The target is a PIN domain-containing protein from the TACK group.

Target sequence: MKRRVYVNKRKFRVLLDTSFILPFLGFKTDEVVMKTLPKLRNYDLYYSDLSLLEALWKIVKVIKREDLGIVVEGLKLIKRDLSLLDIDERAVEVALTLYICGHKDLIDNLLYGIAVSKNTKFLTVDKTLKDFVKEQGYVDVFIHPEELE

Starting antibody Fv (heavy chain H: and light chain L:, each numbered sequentially; target residues take no prefix): VH: DVQLQESGPSLVKPSQTLSLTCSVTGDSSTIGPWSWIRKFPGNRLEYMGYVFGVRNTYYNPSLKSRISITRDTSKNQYYLDLNSVTTEDTATYYCANDGFEYWGQGTLVTVSA VL: DIVLTQSPATLSVTPGNSVSLSCRASQSVRRSLHWYQQKSHESPRLLIKYASESESGIPSRFRGRGRGTRFRLSINSVETEDFGMYFCQQDYDYPYTFGGGTKLEIK

The two are predicted to dock like this:
Amino acid sequence: MKRRVYVNKRKFRVLLDTSFILPFLGFKTDEVVMKTLPKLRNYDLYYSDLSLLEALWKIVKVIKREDLGIVVEGLKLIKRDLSLLDIDERAVEVALTLYICGHKDLIDNLLYGIAVSKNTKFLTVDKTLKDFVKEQGYVDVFIHPEELE
Amino acid sequence: DVQLQESGPSLVKPSQTLSLTCSVTGDSSTIGPWSWIRKFPGNRLEYMGYVFGVRNTYYNPSLKSRISITRDTSKNQYYLDLNSVTTEDTATYYCANDGFEYWGQGTLVTVSA
Amino acid sequence: DIVLTQSPATLSVTPGNSVSLSCRASQSVRRSLHWYQQKSHESPRLLIKYASESESGIPSRFRGRGRGTRFRLSINSVETEDFGMYFCQQDYDYPYTFGGGTKLEIK
């Protein structure tokens, strides 16, 4: 566990979805995400290599030579200030179950599964997965950026 | 404990660029946000903007065309550049973390011909 | 911009007495209103965050309350070290704004 807690008294453990990883790598995303970034300092932040890979996939479509250093520095910040959560068998079971039940976005399913398995909130702007898991009777671990304090 | 220290010139001529450095030390997150605030003569405080992560910025619309906030993560420093200054930019400039628990000591910058 | 109006502008008090400072917002900031003390030649010092939460190390004689558009900072039994400027600040919406301040001075 990282030593960041001394500045964050109202901490949830929060897993970041890909939209929140992109700004750390120096790329803008939805305004609602960008406006709430400062509030992340109040939380115990986690990331997955799945979100990092998905972010890099989006980045390669627009990256220029001058951005390379920014992405590398962003990754250094992520590794220093956020904590990595790995995929485990429980996350895979949850994710594949959601896939079989009809939610075909496997990366999002895995991120949800990790959040459930590791007892974190899942910070995302995506309402579709939240509505889907609610219909299936799964636990609601979602938090929207507008709910951050 | 986190400590912030402003540095830079105390006198700047009109139309020039005001450039300040904030150095951050202590056991703290380096993600930010890291903010600049200024206090005018007469005790009026103005939030200027922040940098978060490597290059995510917010600037007060009153300063948007003139302000730039950047950082060097390897030195744990961040910078304020304010272009085309006038005597109305004379103020004490502070750097602070967002949430404003930690402030630098402040540096008075006078804009005078 | 959300305007914060502080009153009174100056408040004279004899040490040992209690005072209350007012901050009014031009629109609701919910509980996103914070209080700072600034003594001469010093940097602002955070006292109260989110209307009523004391910052670590702040004496219990400082107490905040309010929500929405009306907020107050109370100082019970003012001490000589308490004289200086007091500012409210909102971070509900950008740009963040500060009140004009209340000067607390010895009577």
């Amino acid at each position: 566990m990282k030593r960041r807690v001394y500045v964050n008294k109202r901490k949830f453990r929060v897993l970041l979805d890909t939209s929140f990883i992109l700004p750390f790598l120096g790329f803008k995303t939805d305004e609602v995400v960008m406006k709430t970034l400062p509030k992340l300092r109040n939380y115990d932040l986690y990331y997955s290599d799945l979100s990092l890979l998905e972010a890099l996939w989006k980045i390669v479509k627009v990256i220029k030579r001058e951005d390379l250093g920014i992405v590398v520095e962003g990754l250094k910040l992520i590794k220093r200030d956020l904590s990595l959560l790995d995929i485990d068998e429980r996350a895979v079971e949850v994710a594949l179950t959601l896939y079989i039940c009809g939610h075909k976005d496997l990366i999002d399913n895995l991120l949800y599964g990790i959040a459930v398995s590791k007892n974190t909130k899942f910070l995302t702007v995506d309402k579709t997965l939240k509505d889907f898991v609610k219909e299936q009777g799964y636990v609601d671990v979602f938090i929207h950026p507008e709910e951050l304090e | 404990d986190v400590q912030l220290q402003e540095s830079g010139p105390s006198l700047v001529k009109p139309s020039q660029t005001l450039s300040l450095t904030c150095s951050v030390t202590g056991d703290s997150s380096t993600i930010g946000p890291w903010s600049w605030i200024r206090k005018f003569p007469g005790n009026r405080l103005e939030y200027m903007g922040y940098v978060f992560g490597v290059r995510n910025t917010y600037y007060n619309p009153s300063l948007k065309s003139r302000i730039s906030i950047t950082r060097d993560t390897s030195k744990n420093q961040y910078y304020l550049d304010l272009n085309s200054v006038t005597t109305e930019d004379t103020a004490t400039y502070y750097c602070a973390n967002d949430g404003f628990e930690y402030w630098g000591q402040g540096t008075l910058v006078t804009v005078s011909a | 911009d959300i305007v914060l109006t502080q009153s009174p502008a100056t408040l004279s008090v004899t040490p040992g007495n209690s005072v209350s400072l007012s901050c009014r917002a031009s629109q609701s900031v919910r509980r996103s209103l914070h209080w700072y003390q600034q003594k001469s030649h010093e940097s602002p010092r955070l006292l109260i965050k989110y209307a009523s939460e004391s910052e670590s190390g702040i004496p219990s004689r400082f107490r905040g309350r309010g929500r929405g558009t009306r907020f107050r900072l109370s100082i019970n039994s003012v001490e000589t070290e308490d004289f200086g400027m007091y500012f409210c600040q909102q971070d509900y919406d950008y740009p963040y704004t500060f009140g004009g301040g209340t000067k607390l001075e010895i009577k």

All structures and effects on binding here come from computation, not from experiment.

## Candidate 1: H:32

The substitution is G to Q at position H:32 in CDR-H1, where glycine only grazes R41. Predicted binding is far weaker, and the starting design remains the running best. The model cannot place this candidate reliably, so contacts offer no explanation.

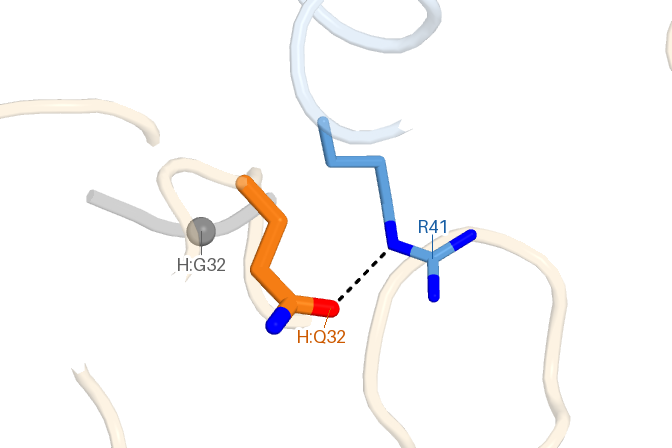
G to Q at H:32 near R41, with the old side chain gray, the new one orange and target residues blue. Dashes in these pictures mark polar contacts in a single prediction; the text follows the consensus of the predictions, so the two can differ.

## Candidate 2: H:31

I to L at position H:31 alters a CDR-H1 residue that rests against F24 and D81 and hydrogen-bonds to D81 through its backbone. Predicted binding is essentially unchanged, and isoleucine stays. Leucine preserves these contacts and adds L77, suggesting that either hydrophobic shape fits.

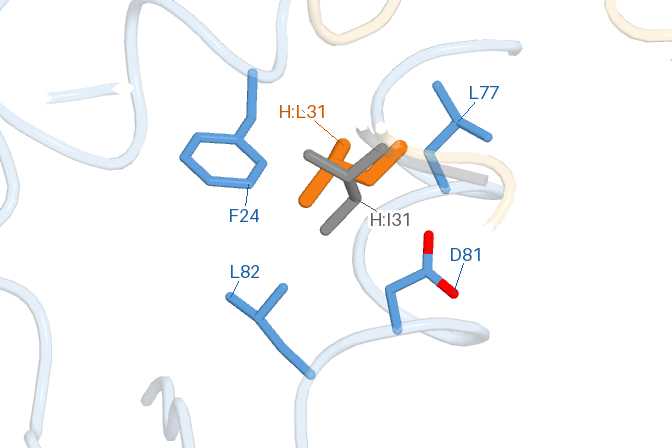
I to L at H:31 among F24, L77, D81 and L82.

## Candidate 3: H:34

W to K at position H:34 replaces a CDR-H1 residue with no lasting contact with the target. The candidate ties in silico and is not kept. Lysine also stays clear of the target, while H:S28 gains a backbone hydrogen bond to R80 without evident benefit.

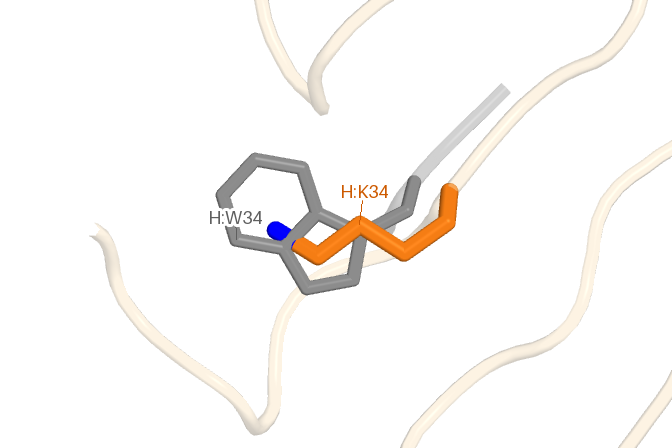
W to K at H:34, with no target residue close enough to draw.

## Candidate 4: H:52

In CDR-H2, F to I at position H:52 changes a side chain that lies against F24 and L37. This candidate is predicted to bind more tightly and becomes the running best. Isoleucine touches the same residues, so a compact, branched side chain may simply fit this hydrophobic patch better than a ring.

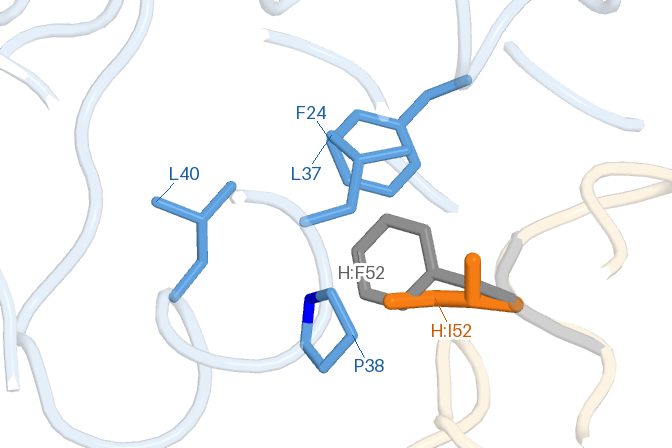
F to I at H:52 beside F24, L37, P38 and L40.

## Candidate 5: H:31, H:32, L:53

This candidate combines I to L at position H:31, G to Q at position H:32 and E to Q at position L:53 in CDR-L2. In the running best, H:I31 contacts F24, L77 and D81, H:G32 has no consistent partner, and L:E53 brushes K9.

It underperforms in silico and is dropped. H:L31 adds L82, H:Q32 leans on R41, and L:Q53 is out of contact. Elsewhere L:Y94 reaches P38, but H:T30 loses its packing against R80 and H:T73 against L77. Those losses may matter, though no single substitution can be blamed.

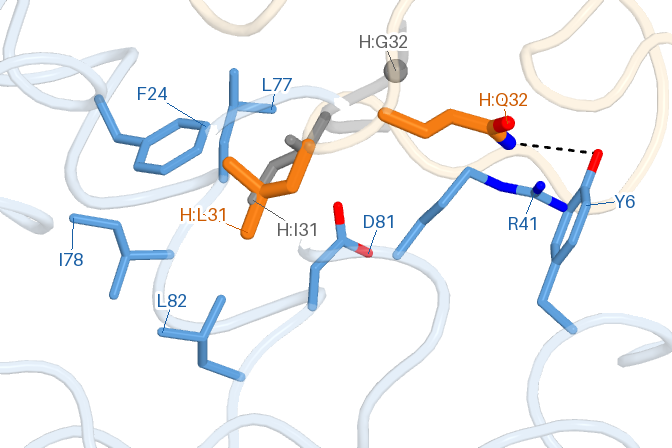
I to L at H:31 and G to Q at H:32, with F24, R41, L77, D81 and L82.

## Candidate 6: H:32, H:56, L:94

The substitutions are G to Q at position H:32, N to A at position H:56 in CDR-H2 and Y to T at position L:94 in CDR-L3. The glycine has no regular partner. H:N56 hydrogen-bonds to the P23 backbone and touches P23, M34 and L37, while L:Y94 lies along K35 and hydrogen-bonds to its backbone.

Predicted binding is stronger, and all three enter the running best. The new residues make only glancing contacts: H:Q32 with R3, H:A56 with P23, M34 and L37, and L:T94 with K35. The pose shifts, bringing H:I52 onto P38 at the cost of the H:I31 backbone bond to D81 and the H:T73 contact with L77. Smaller side chains at H:56 and L:94 may let the antibody settle differently, but their effects are not isolated.

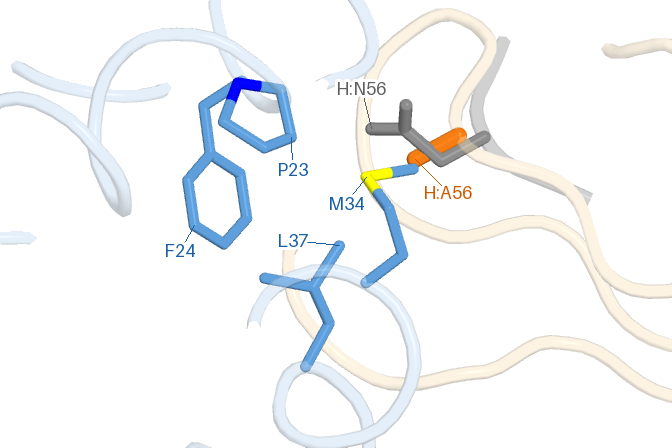
N to A at H:56 facing P23, F24, M34 and L37.

## Candidate 7: H:102, L:91

Y to F at position H:102 in CDR-H3 accompanies D to E at position L:91 in CDR-L3. The original residues skim R3 and R41, respectively. The candidate is level by the score, and neither substitution is kept.

H:F102 grazes R4, and the longer L:E91 forms a salt bridge with R41 while H:D98 loses its own. One acid seems to replace another, and further gains, including a salt bridge from H:E101 to R4, bring no net advantage.

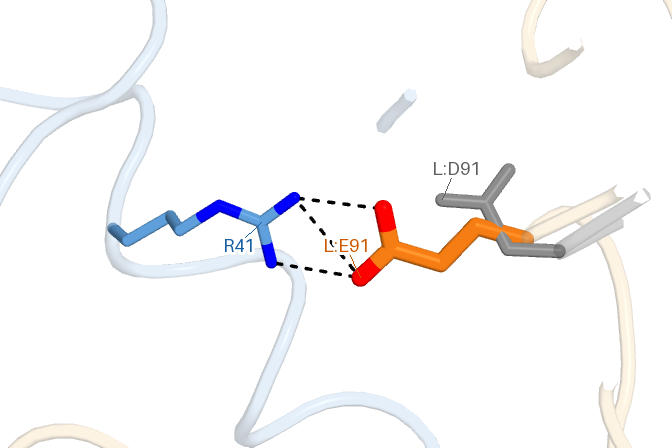
D to E at L:91 beside R41.

## Candidate 8: L:53

E to D at position L:53 shortens an acid that now forms a salt bridge with R10. Predicted binding holds steady, and glutamate stays. Aspartate falls out of contact, which suggests that this bridge contributes little.

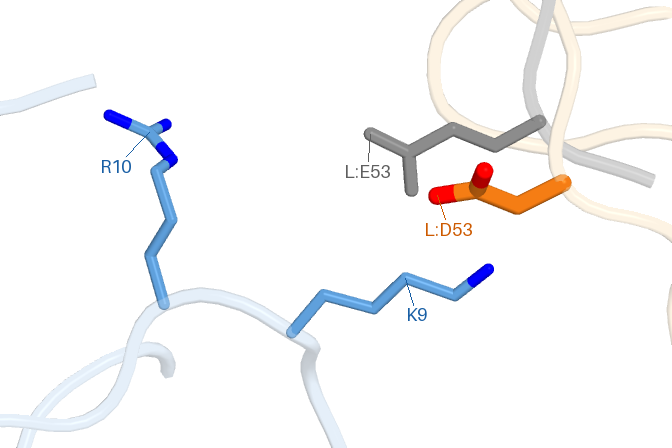
E to D at L:53 near K9 and R10.

## Candidate 9: H:55, H:99, L:50

Here R to I at position H:55 in CDR-H2 joins G to A at position H:99 in CDR-H3 and Y to M at position L:50 in CDR-L2. H:R55 forms a salt bridge with D67, hydrogen-bonds to the G26 backbone and lies across G26 and I70. H:G99 brushes R41, and L:Y50 touches R10 and hydrogen-bonds to N42.

The candidate is far inferior by the score and is discarded. H:I55 retains the packing but neither polar interaction, H:A99 still brushes R41, and L:M50 merely grazes E149. Losing polar links on both chains plausibly explains the drop.

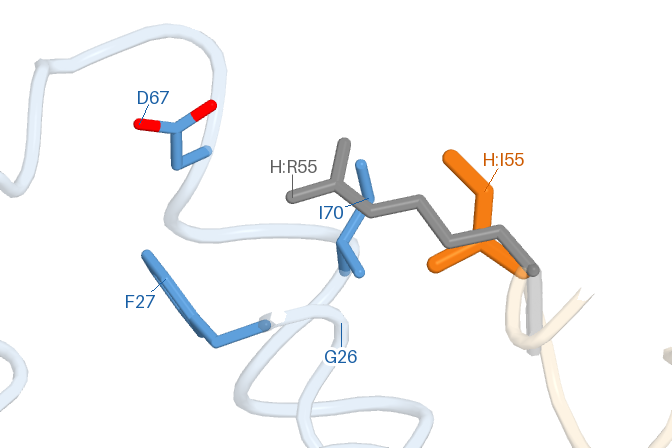
R to I at H:55 with G26, F27, D67 and I70.

## Candidate 10: H:53, H:54

G to P at position H:53 and V to N at position H:54 alter neighbors in CDR-H2. The glycine lightly touches F24 and L77, and the valine sits against I70 and E73. The pair is predicted to bind much more weakly and is not kept.

H:P53 skims L77, while H:N54 rests on F24 and hydrogen-bonds to the backbones of F24 and I70. The pose moves and H:I52 leaves P38. Proline may strain the loop, or the new bonds may not repay the loss of valine's packing.

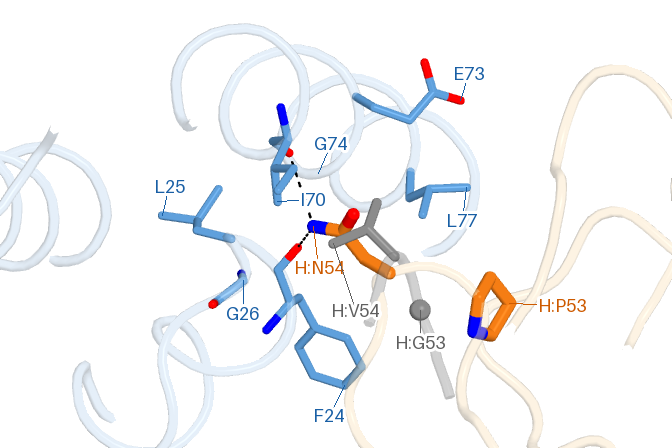
G to P at H:53 and V to N at H:54, near F24, I70, E73 and L77.

## Candidate 11: H:54

V to R at position H:54 changes only the valine that meets I70 and E73. Predicted binding is weaker, so valine stays. Arginine keeps both contacts and adds a salt bridge with E73, but the pose shifts. Together with candidate 10, this suggests that the site prefers a small nonpolar side chain.

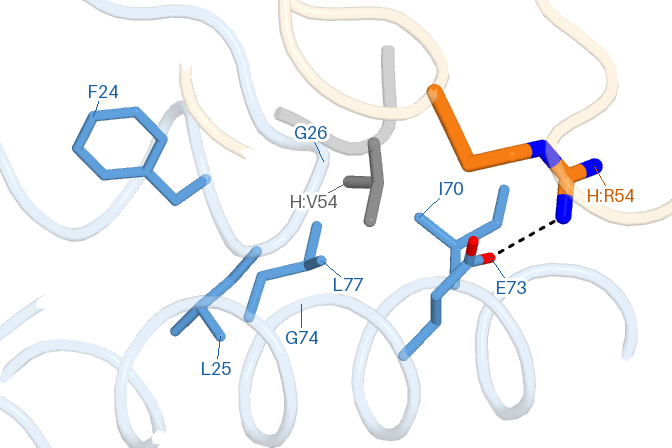
V to R at H:54 with F24, I70, E73 and L77.

## Candidate 12: H:31, L:93

I to P at position H:31 comes with D to E at position L:93 in CDR-L3. The isoleucine now contacts D81 and L82, and the aspartate just reaches K35. In silico the candidate matches the running best, which stands.

H:P31 nestles against F24, L45 and D81, and L:E93 has no stable partner. H:T30 loses its hydrogen bonds to D81 and its contact with L77, and H:R71 approaches the like-charged R80. Proline's packing may offset these costs.

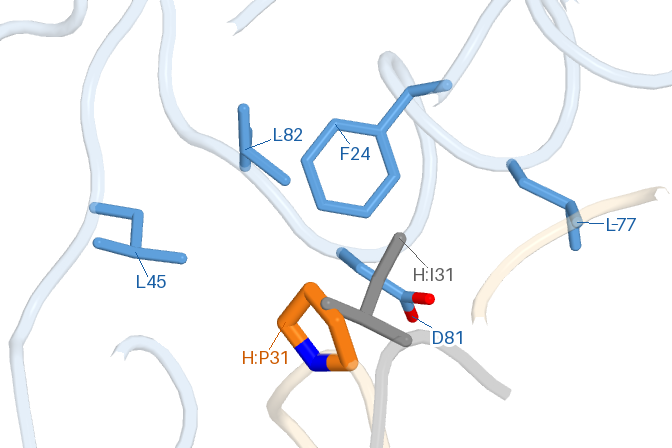
I to P at H:31 among F24, L45, L77, D81 and L82.

## Candidate 13: L:55

E to M at position L:55 replaces a CDR-L2 residue that does not engage the target. Predicted binding is about the same, and the substitution is left behind. Methionine finds no partner either, and a new hydrogen bond from L:T94 to K35 makes no evident difference.

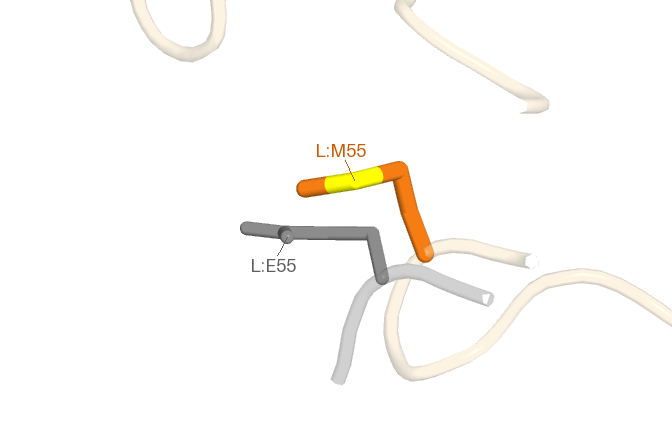
E to M at L:55, with no target residue within drawing range.

## Candidate 14: H:34, H:58

W to K at position H:34 is paired with Y to N at position H:58 in CDR-H2. Neither original residue holds a contact with the target. The candidate outperforms in silico and becomes the running best.

The replacements also stay off the target. H:T30 trades a hydrogen bond to D81 for packing against it, and L:Y50 gains E149. These changes hardly explain the result, so the effect is probably indirect. H:K34 alone was neutral in the starting design, but H:N58 is never tested separately.

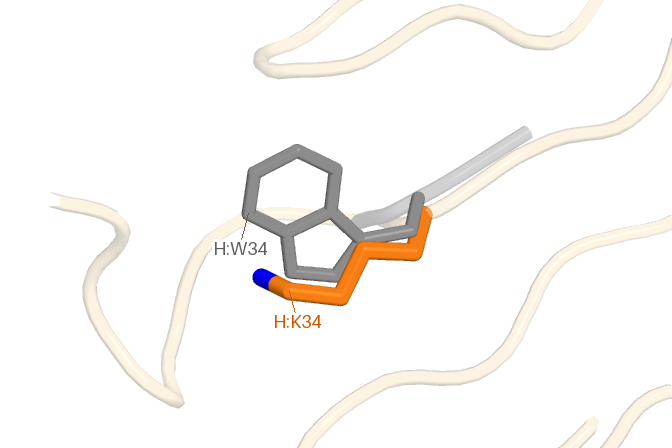
W to K at H:34, with no target residue near enough to show.

## Candidate 15: H:56, H:98

The substitutions are A to Y at position H:56 and D to I at position H:98 in CDR-H3. The alanine lightly touches P23, M34 and L37, and the aspartate forms a salt bridge with R41. The candidate underperforms by a wide margin in silico and is dropped.

H:Y56 spreads over P23, G26, F27, K28 and M34, hydrogen-bonding to the G26 and K28 backbones. H:I98 touches R41 but cannot pair with its charge. The pose shifts, and the lost bridge or tyrosine's bulk may outweigh the added contacts.

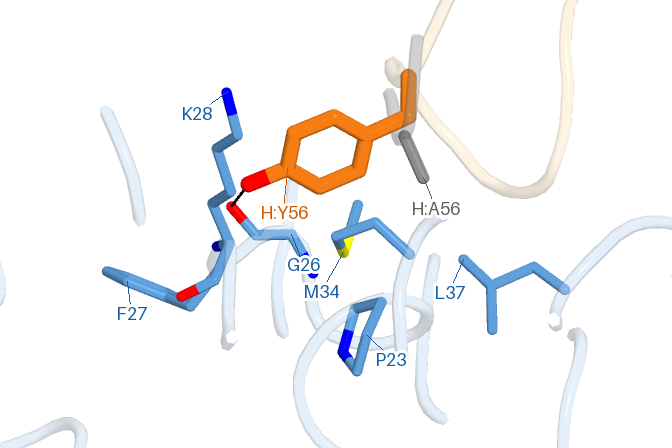
A to Y at H:56 with P23, G26, F27, K28 and M34.

## Candidate 16: H:55, H:98

R to D at position H:55 is combined with D to Y at position H:98. The arginine engages G26, I70 and D67, and the aspartate pairs with R41. Predicted binding is far weaker, leaving the running best unchanged.

H:D55 only grazes G26 and I70, and H:Y98 only grazes R41. Both salt bridges vanish, as does the H:I52 contact with P38. An acid near D67 probably adds repulsion.

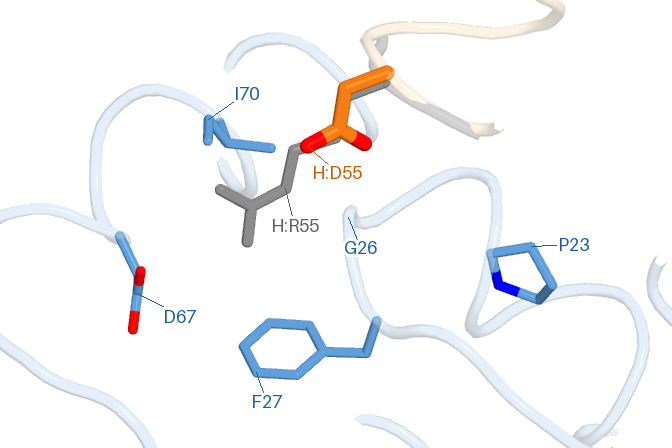
R to D at H:55 with G26, D67 and I70.

## What the predictions favor

The best design overall is candidate 14, which is predicted to bind far more tightly than the start and has a confidently modelled interface. It carries H:Q32, H:K34, H:I52, H:A56, H:N58 and L:T94.

Final sequence: VH: DVQLQESGPSLVKPSQTLSLTCSVTGDSSTIQPKSWIRKFPGNRLEYMGYVIGVRATNYNPSLKSRISITRDTSKNQYYLDLNSVTTEDTATYYCANDGFEYWGQGTLVTVSA VL: DIVLTQSPATLSVTPGNSVSLSCRASQSVRRSLHWYQQKSHESPRLLIKYASESESGIPSRFRGRGRGTRFRLSINSVETEDFGMYFCQQDYDTPYTFGGGTKLEIK

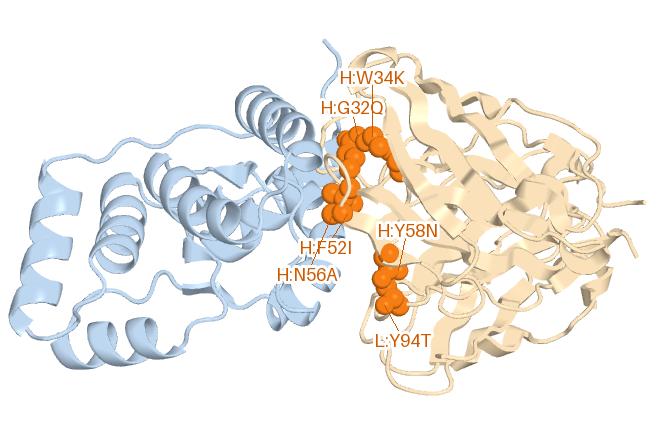
The final complex, with the target pale blue, the binder pale orange and side chains that differ from the start as orange spheres.

The predictions favor compact hydrophobic side chains in CDR-H1 and CDR-H2. H:I52, the only substitution that helps when tried alone, covers F24, L37 and P38, supported at P38 by H:P33 and H:Y50. H:V54 suits I70 and E73. H:I31 sits among F24, L40, R41, L45 and L82, and its position appears to tolerate leucine or proline.

Polar contacts surround this patch. H:R55 pairs with D67 and the G26 backbone, H:D98 with R41, and L:Y50 with N42, while H:S28 and H:T30 hold R80 and D81. Every candidate replacing H:R55 or H:D98 fares far worse by the score, though always with other substitutions present.

The predictions argue against a large or polar side chain at H:54 and, less certainly, proline at H:53 or bulk at H:56. Glutamine at H:32 depends on context and is unfavorable alone in the starting design. Extra hydrogen bonds or salt bridges do not by themselves bring stronger predicted binding, so the compact hydrophobic fit and the charge pairs with D67 and R41 are the features to preserve.